A nanobody against PTS sugar transporter subunit IIA

A loop tyrosine, just past the end of a helix, was the landmark of this site on PTS sugar transporter subunit IIA from Lactobacillus crispatus. All structures and outcomes here came from a prediction model, not from experiments.

Target sequence (possibly a single domain): FLRLSTLFDGKLIYLLKDKLTKEKVLDLMIDDLEKYHYVESDFRDNVYKREDLYSTAIGGGIAIPHPIKYAATQSKVSFARLNEPIKWDDKNMINVIKLRN

Starting nanobody: QVQLQESGGGLVQAGGSLRLSCAASAATPPFLLMGWYRQAPGKERAAAAAASSDGSTNAADSVKGRFTISRDNAKNTVYLQMNSLKPEDTAVYYCAAAENVDSFFDYWGQGTQVTVSS

A model of the two together, with the target as the first chain:
């Protein structure tokens, strides 16, 4: 079992004011997961390979990027809220990102 | 365990066509996402195309306009129509499936070889 307190970490919450791109936001969030040793070395590639297959936008301005397979040393959820919505795929503009490992 | 079964691979001349099929065992409800990754010799596995049970699809830029994905939800089967094949399309094509949009891809086929000769 994972406790709720082990999934959420305040240093993985991002309030982003500047206009960014999908790749820049994902890389920023993934860089921190790697820095804190929460993910395996193949996590970044697996997140992008998952996203390349089929977008993780779920509507309502929300995307939920995640890897093809579980690739974490600890289960965490990262949250970003964007003042400037970004293009996620051909149909979706996103202002909330929940990155799961 | 649910099993994915690919078929339709083989050898084809450049410019030719193949149709891949992937059927899931009848033991489970339809997957939300079914699709194809491919792995060329000496390269990493890369996304090719996927379809959602709601009819939405995606294809990688390298195959857009040449590959068309479709699915039959009643048969729990996904199809990849591959046209205008090129030698660089030579790869093992793996069927993959996820139960929901936030699920990992936990279900994989054994792969089917596609070889495109010049």
């Amino acid at each position: 079992f994972l406790r709720l307190s082990t999934l959420f970490d305040g240093k993985l919450i991002y309030l982003l004011k500047d206009k960014l791109t999908k790749e820049k936001v994902l890389d920023l969030m993934i860089d921190d997961l790697e820095k804190y040793h929460y993910v395996e070395s193949d996590f970044r590639d697996n997140v992008y390979k998952r996203e390349d297959l089929y977008s993780t936008a779920i509507g309502g301005g929300i995307a939920i990027p995640h890897p093809i397979k579980y690739a974490a040393t600890q289960s965490k959820v990262s949250f970003a809220r964007l003042n400037e919505p970004i293009k996620w795929d051909d149909k979706n503009m996103i202002n909330v990102i929940k990155l799961r490992n | 365990q649910v099993q994915l079964q690919e078929s339709g691979g083989g050898l084809v001349q450049a410019g030719g066509s193949l149709r891949l099929s992937c059927a899931a065992s009848a033991a489970t409800p339809p997957f939300l996402l079914m699709g194809w990754y491919r792995q060329a010799p000496g390269k990493e596995r890369a996304a090719a195309a996927a379809a959602s049970s709601d009819g939405s699809t995606n294809a990688a830029d390298s195959v857009k306009g040449r590959f068309t994905i479709s699915r039959d939800n009643a048969k729990n089967t996904v199809y990849l129509q591959m046209n205008s094949l090129k030698p660089e399309d030579t790869a093992v094509y793996y069927c993959a499936a996820a139960e929901n949009v936030d699920s990992f891809f936990d279900y994989w086929g054994q792969g089917t070889q596609v070889t495109v000769s010049s």

Numbering runs sequentially along each chain, not by an antibody scheme. The tyrosine, target Y54, was surrounded by binder L33, A50, S52 and S56. The nanobody's framework lay against the target's K49–L53 helical turn, and CDR3 followed its H66–Y70 loop. Each mutant was made from, and compared with, the baseline, meaning the best design up to that point.

1. F104Y raised predicted affinity and became the baseline. This CDR3 ring kept its place against target P67–Y70 and now also touched target H66. The backbone of binder R45 gained a hydrogen bond to target K49, while that of binder V101 lost one to H66. Tyrosine probably suited this partly polar loop by adding a polar tip to the same ring.

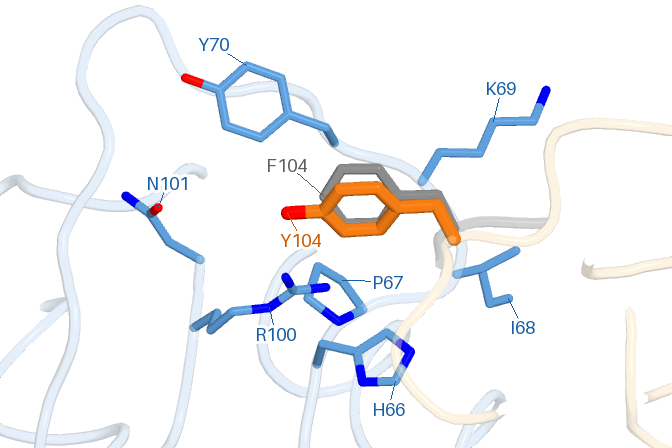
F104Y beside target H66–Y70, R100 and N101, with the old side chain gray, the new one orange and target residues blue. Dashes in these pictures mark polar contacts in a single prediction; only those that persist from model to model count as bonds in the text.

2. S56D/N58S/D102M was predicted to bind more weakly and was dropped. In CDR2, D56 gained a hydrogen bond to target Y54 and a salt bridge to target K91, but the shorter S58 held the backbone of target L53 without that of D52. In CDR3, M102 kept the aspartate's contacts. The lost backbone bond may have outweighed the gains, although no replacement was isolated.

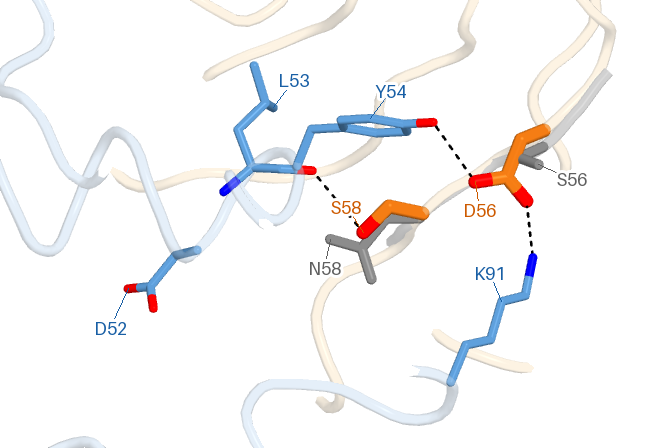
N58S and S56D with target D52, L53, Y54 and K91.

3. F105T left the nanobody far less likely to bind, by the model, and was set aside. In CDR3, F105 had rested against target R50 and L53 and bonded backbone to backbone with target I68. The mutant could not be placed reliably, so perhaps the loop, as it then stood, needed that ring for support.

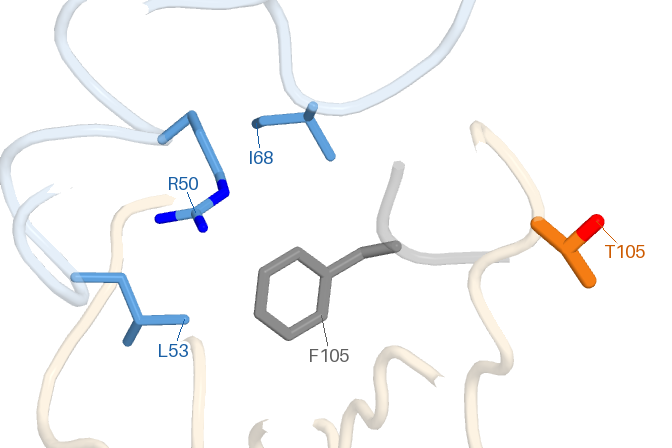
F105T overlaid on the baseline pose, near target R50, L53 and I68.

4. With S52K, predicted affinity was essentially unchanged, and the baseline stood. Lysine lay against target Y54 as the CDR2 serine had, with no evident partner for its charge.

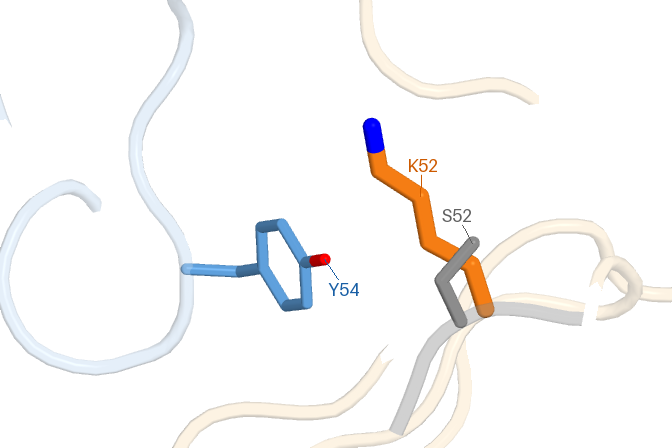
S52K next to target Y54.

5. N58L sent predicted affinity sharply down and was discarded. The asparagine had hydrogen-bonded to the backbone of target D52 and L53, where the helix ends. Leucine is similar in size but cannot make such bonds, which may explain why no convincing complex emerged.

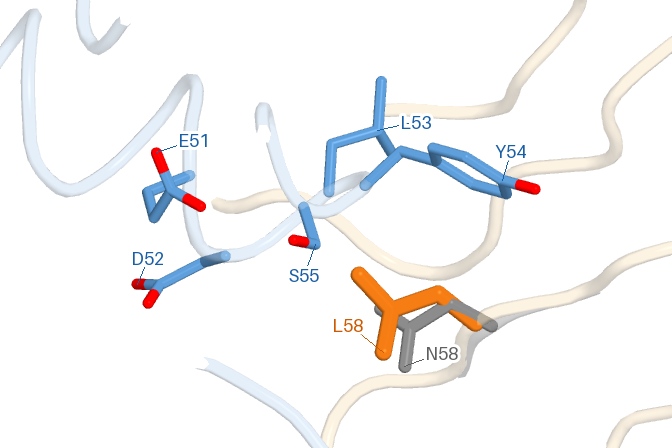
N58L overlaid on the baseline pose, beside target E51–S55.

6. N58V was also predicted to bind far more weakly and was not kept. The smaller valine gave no dependable placement either, suggesting that the backbone of target D52 and L53 needed a polar partner.

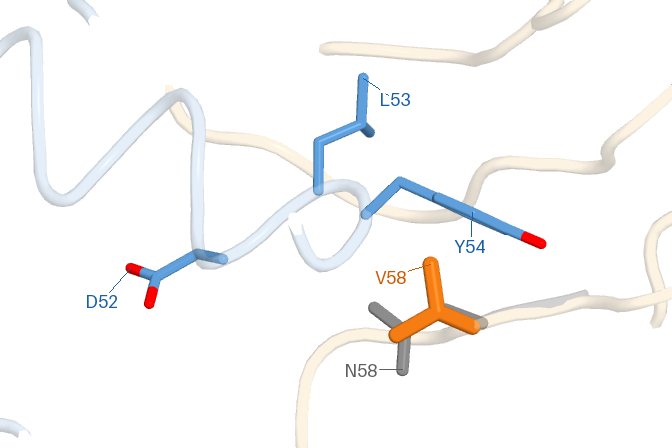
N58V overlaid on the baseline pose, with target D52, L53 and Y54.

7. For D102S/S103R/Y104K, the model made binding much less likely, so the baseline stayed. Binder D102 and S103 had used their backbones to bond to target R100 and H66, while Y104 covered the loop. The mutant's position was uncertain. Losing the ring and adding positive charge near a basic patch were both plausible causes.

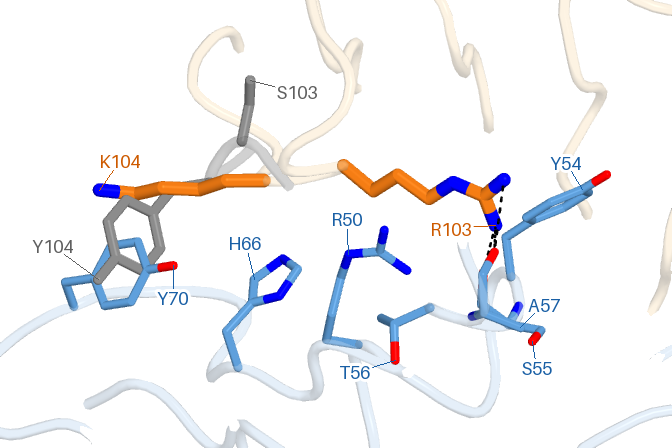
Y104K and S103R, with target residues including R50, Y54, H66 and Y70.

8. Predicted affinity fell steeply with D54M/S103K/Y104M, which was rejected. Binder D54, in CDR2, had only grazed target Y54, whereas S103 and Y104 had engaged the H66–Y70 loop directly. No reliable complex was found. Flexible methionine may have been a poor substitute for a flat ring, but the effects could not be separated.

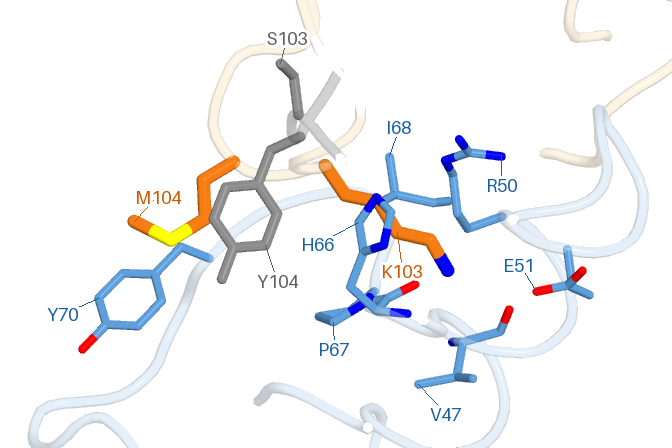
Y104M and S103K overlaid on the baseline pose, near target R50, H66–I68 and Y70.

9. A50R/D54T/Y104H was far less likely to bind, by the model, and went no further. Binder A50 had sat against target L53 and Y54, where arginine might not fit, and histidine offered the target loop a smaller, more polar ring. With no trustworthy placement, neither these nor the peripheral D54T could be singled out.

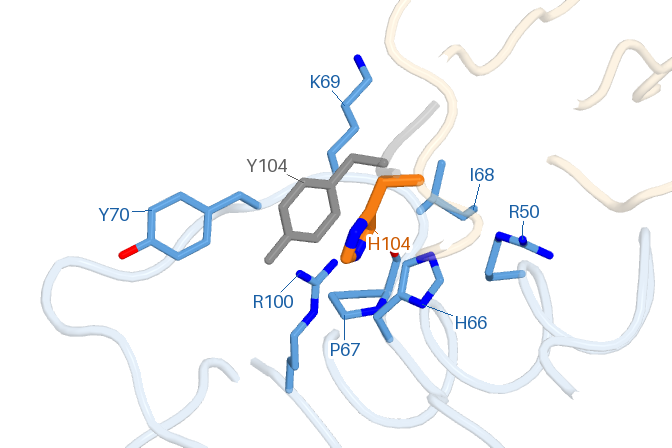
Y104H overlaid on the baseline pose, with target R50, H66–Y70 and R100.

10. L32Y was predicted to bind more tightly and became the baseline. The CDR1 leucine had made no consistent contact, and tyrosine only brushed target Y54. However, binder S52 gained a hydrogen bond to Y54, and S56 settled against it. Binder Y104 exchanged target H66 for R100, and V101 lost its bond to target R50. The benefit was probably indirect, through reseating of neighboring loops.

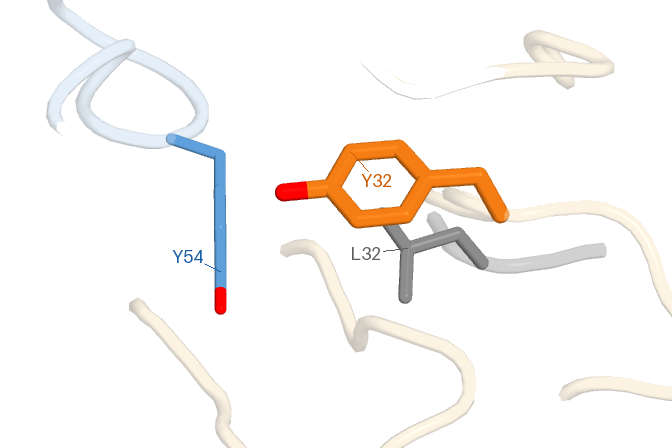
L32Y near target Y54.

11. S52K/Y104P/F105R brought a large fall in predicted affinity and was abandoned. K52 still touched target Y54, though the hydrogen bond passed to binder S56. Neither P104 nor R105 kept a stable contact, and the backbone bonds to target H66 and I68 disappeared. Since S52K had been tolerated earlier, the CDR3 replacements were the likelier cause.

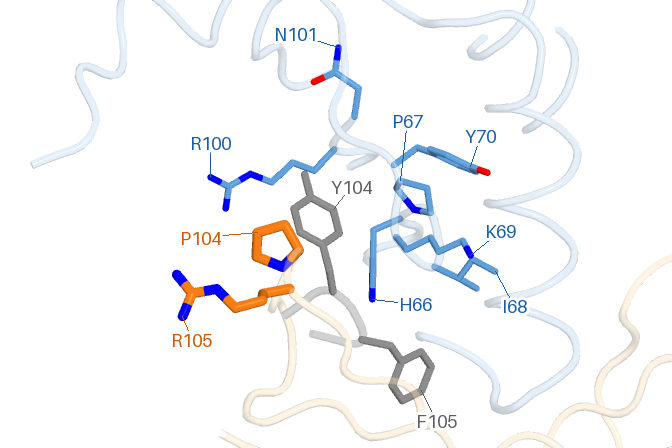
Y104P and F105R with target H66–Y70, R100 and N101.

12. S52K alone, now alongside Y32, left predicted affinity about level and was not adopted. Lysine touched target Y54 without the serine's hydrogen bond. Binder S56 supplied one instead, perhaps compensating, while it and A50 lost their packing against that ring.

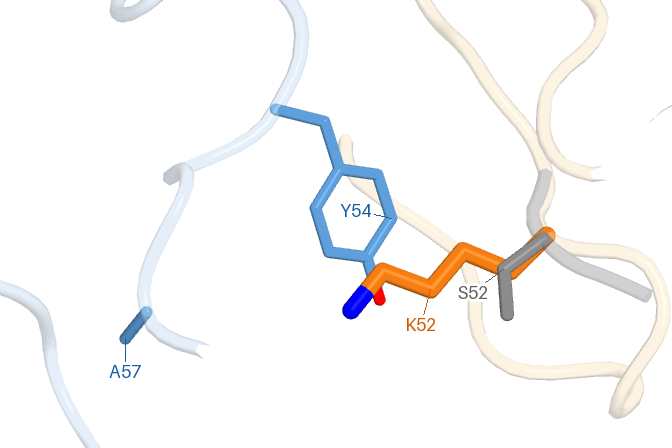
S52K with target Y54 and A57.

13. S56G/V101P/F105T was more likely to bind, by the model, and became the baseline. G56 barely reached target Y54, and P101 traded valine's contact with target I64 for light touches on R50, I58, I64 and H66. T105 gave up the ring's packing but kept the backbone bond to target I68, a residue that binder W108 no longer contacted. These thinner contacts did not explain the gain. Proline may have stiffened CDR3 enough to accommodate threonine, although G56 and Y32 also distinguished this mutant from the lone F105T.

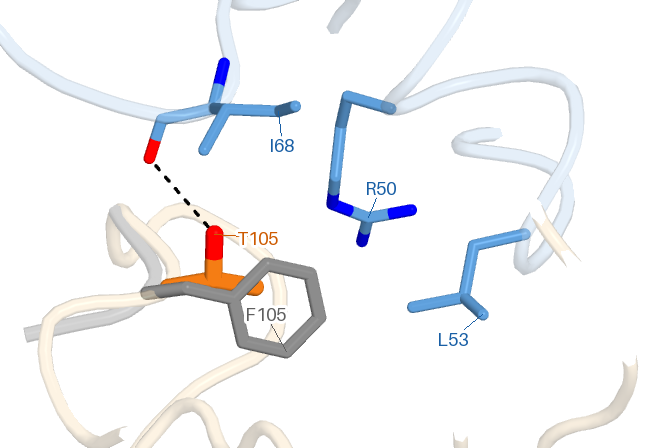
F105T with target R50, L53 and I68.

14. T105Y lowered predicted affinity greatly, and threonine stayed. Tyrosine kept the backbone bond to target I68 and added packing against it and target R50. Yet binder Y37 and R45 lost contacts with target K49, and N58 lost its bond to target D52. In this version of CDR3, the bulky ring may have levered the nanobody away from the helix.

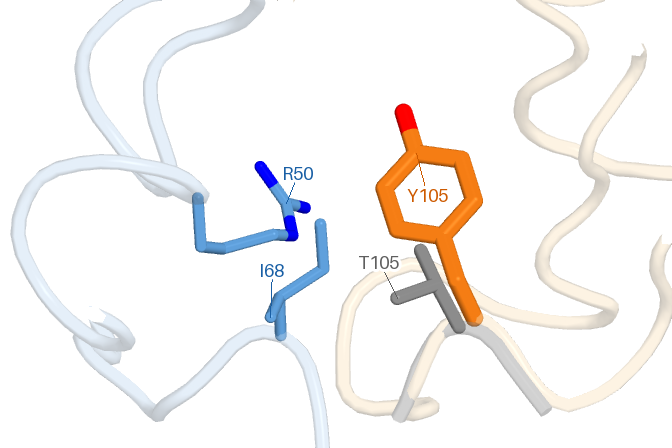
T105Y beside target R50 and I68.

15. L33V was predicted to bind much more weakly and was not retained. Valine still touched target Y54 from CDR1, but the nanobody shifted, losing the R45 bond to target K49 and the Y104 contact with target I68. Leucine's extra length probably helped set the docking position.

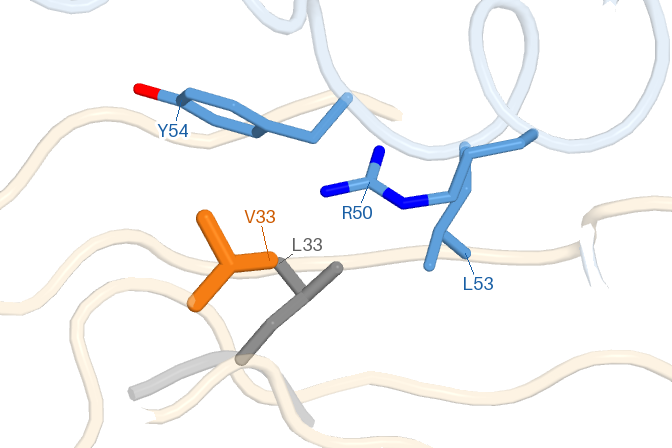
L33V with target R50, L53 and Y54.

16. Predicted affinity fell with Y104F, so tyrosine remained. Phenylalanine still lay against target P67–Y70 and R100 but no longer reached target N101, and binder R45 lost its bond to target K49. As in the first mutant, the hydroxyl appeared useful, although no hydrogen bond from it was seen.

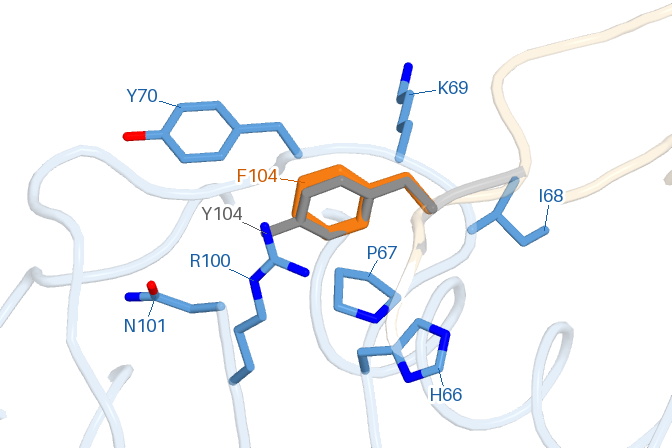
Y104F against target H66–Y70, R100 and N101.

The best design was mutant 13, carrying L32Y/S56G/V101P/F104Y/F105T. It had a confidently modelled interface and was predicted to bind far more tightly than the starting nanobody.

Final sequence: QVQLQESGGGLVQAGGSLRLSCAASAATPPFYLMGWYRQAPGKERAAAAAASSDGGTNAADSVKGRFTISRDNAKNTVYLQMNSLKPEDTAVYYCAAAENPDSYTDYWGQGTQVTVSS

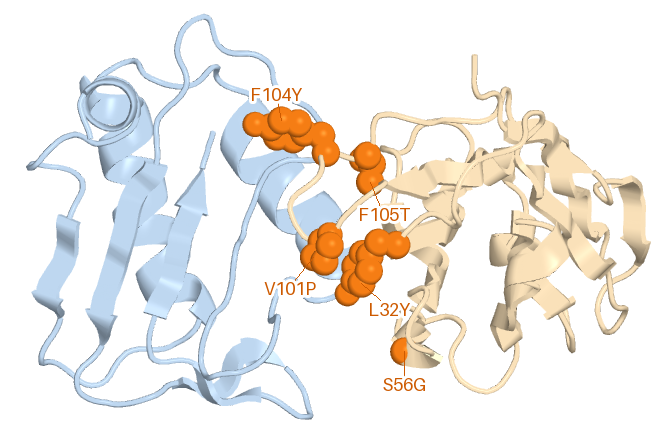
The final complex, with the target pale blue, the binder pale orange and side chains that differ from the start as orange spheres.

For this target, the predictions favored leucine at binder position 33 against target Y54, tyrosine nearby at 32, and asparagine at 58 to bond to the backbone of target D52 and L53. Position 52 accepted serine or lysine. Framework Y37, E44, R45 and A47 held the helix, including a salt bridge from E44 to target K49, but were never varied. In CDR3, the predictions favored tyrosine at 104 across target P67–Y70, with the backbones of 102, 103 and 105 bonded to target R100, H66 and I68. Position 105 depended on context: phenylalanine suited the original loop, while threonine was favored only in the design that also carried P101, G56 and Y32.

The predictions argued against shortening L33, making 58 hydrophobic, giving up the tyrosine at 104, or putting tyrosine at 105 in the proline-containing loop. Extra local contacts did not pay when the hold on the target's helix loosened.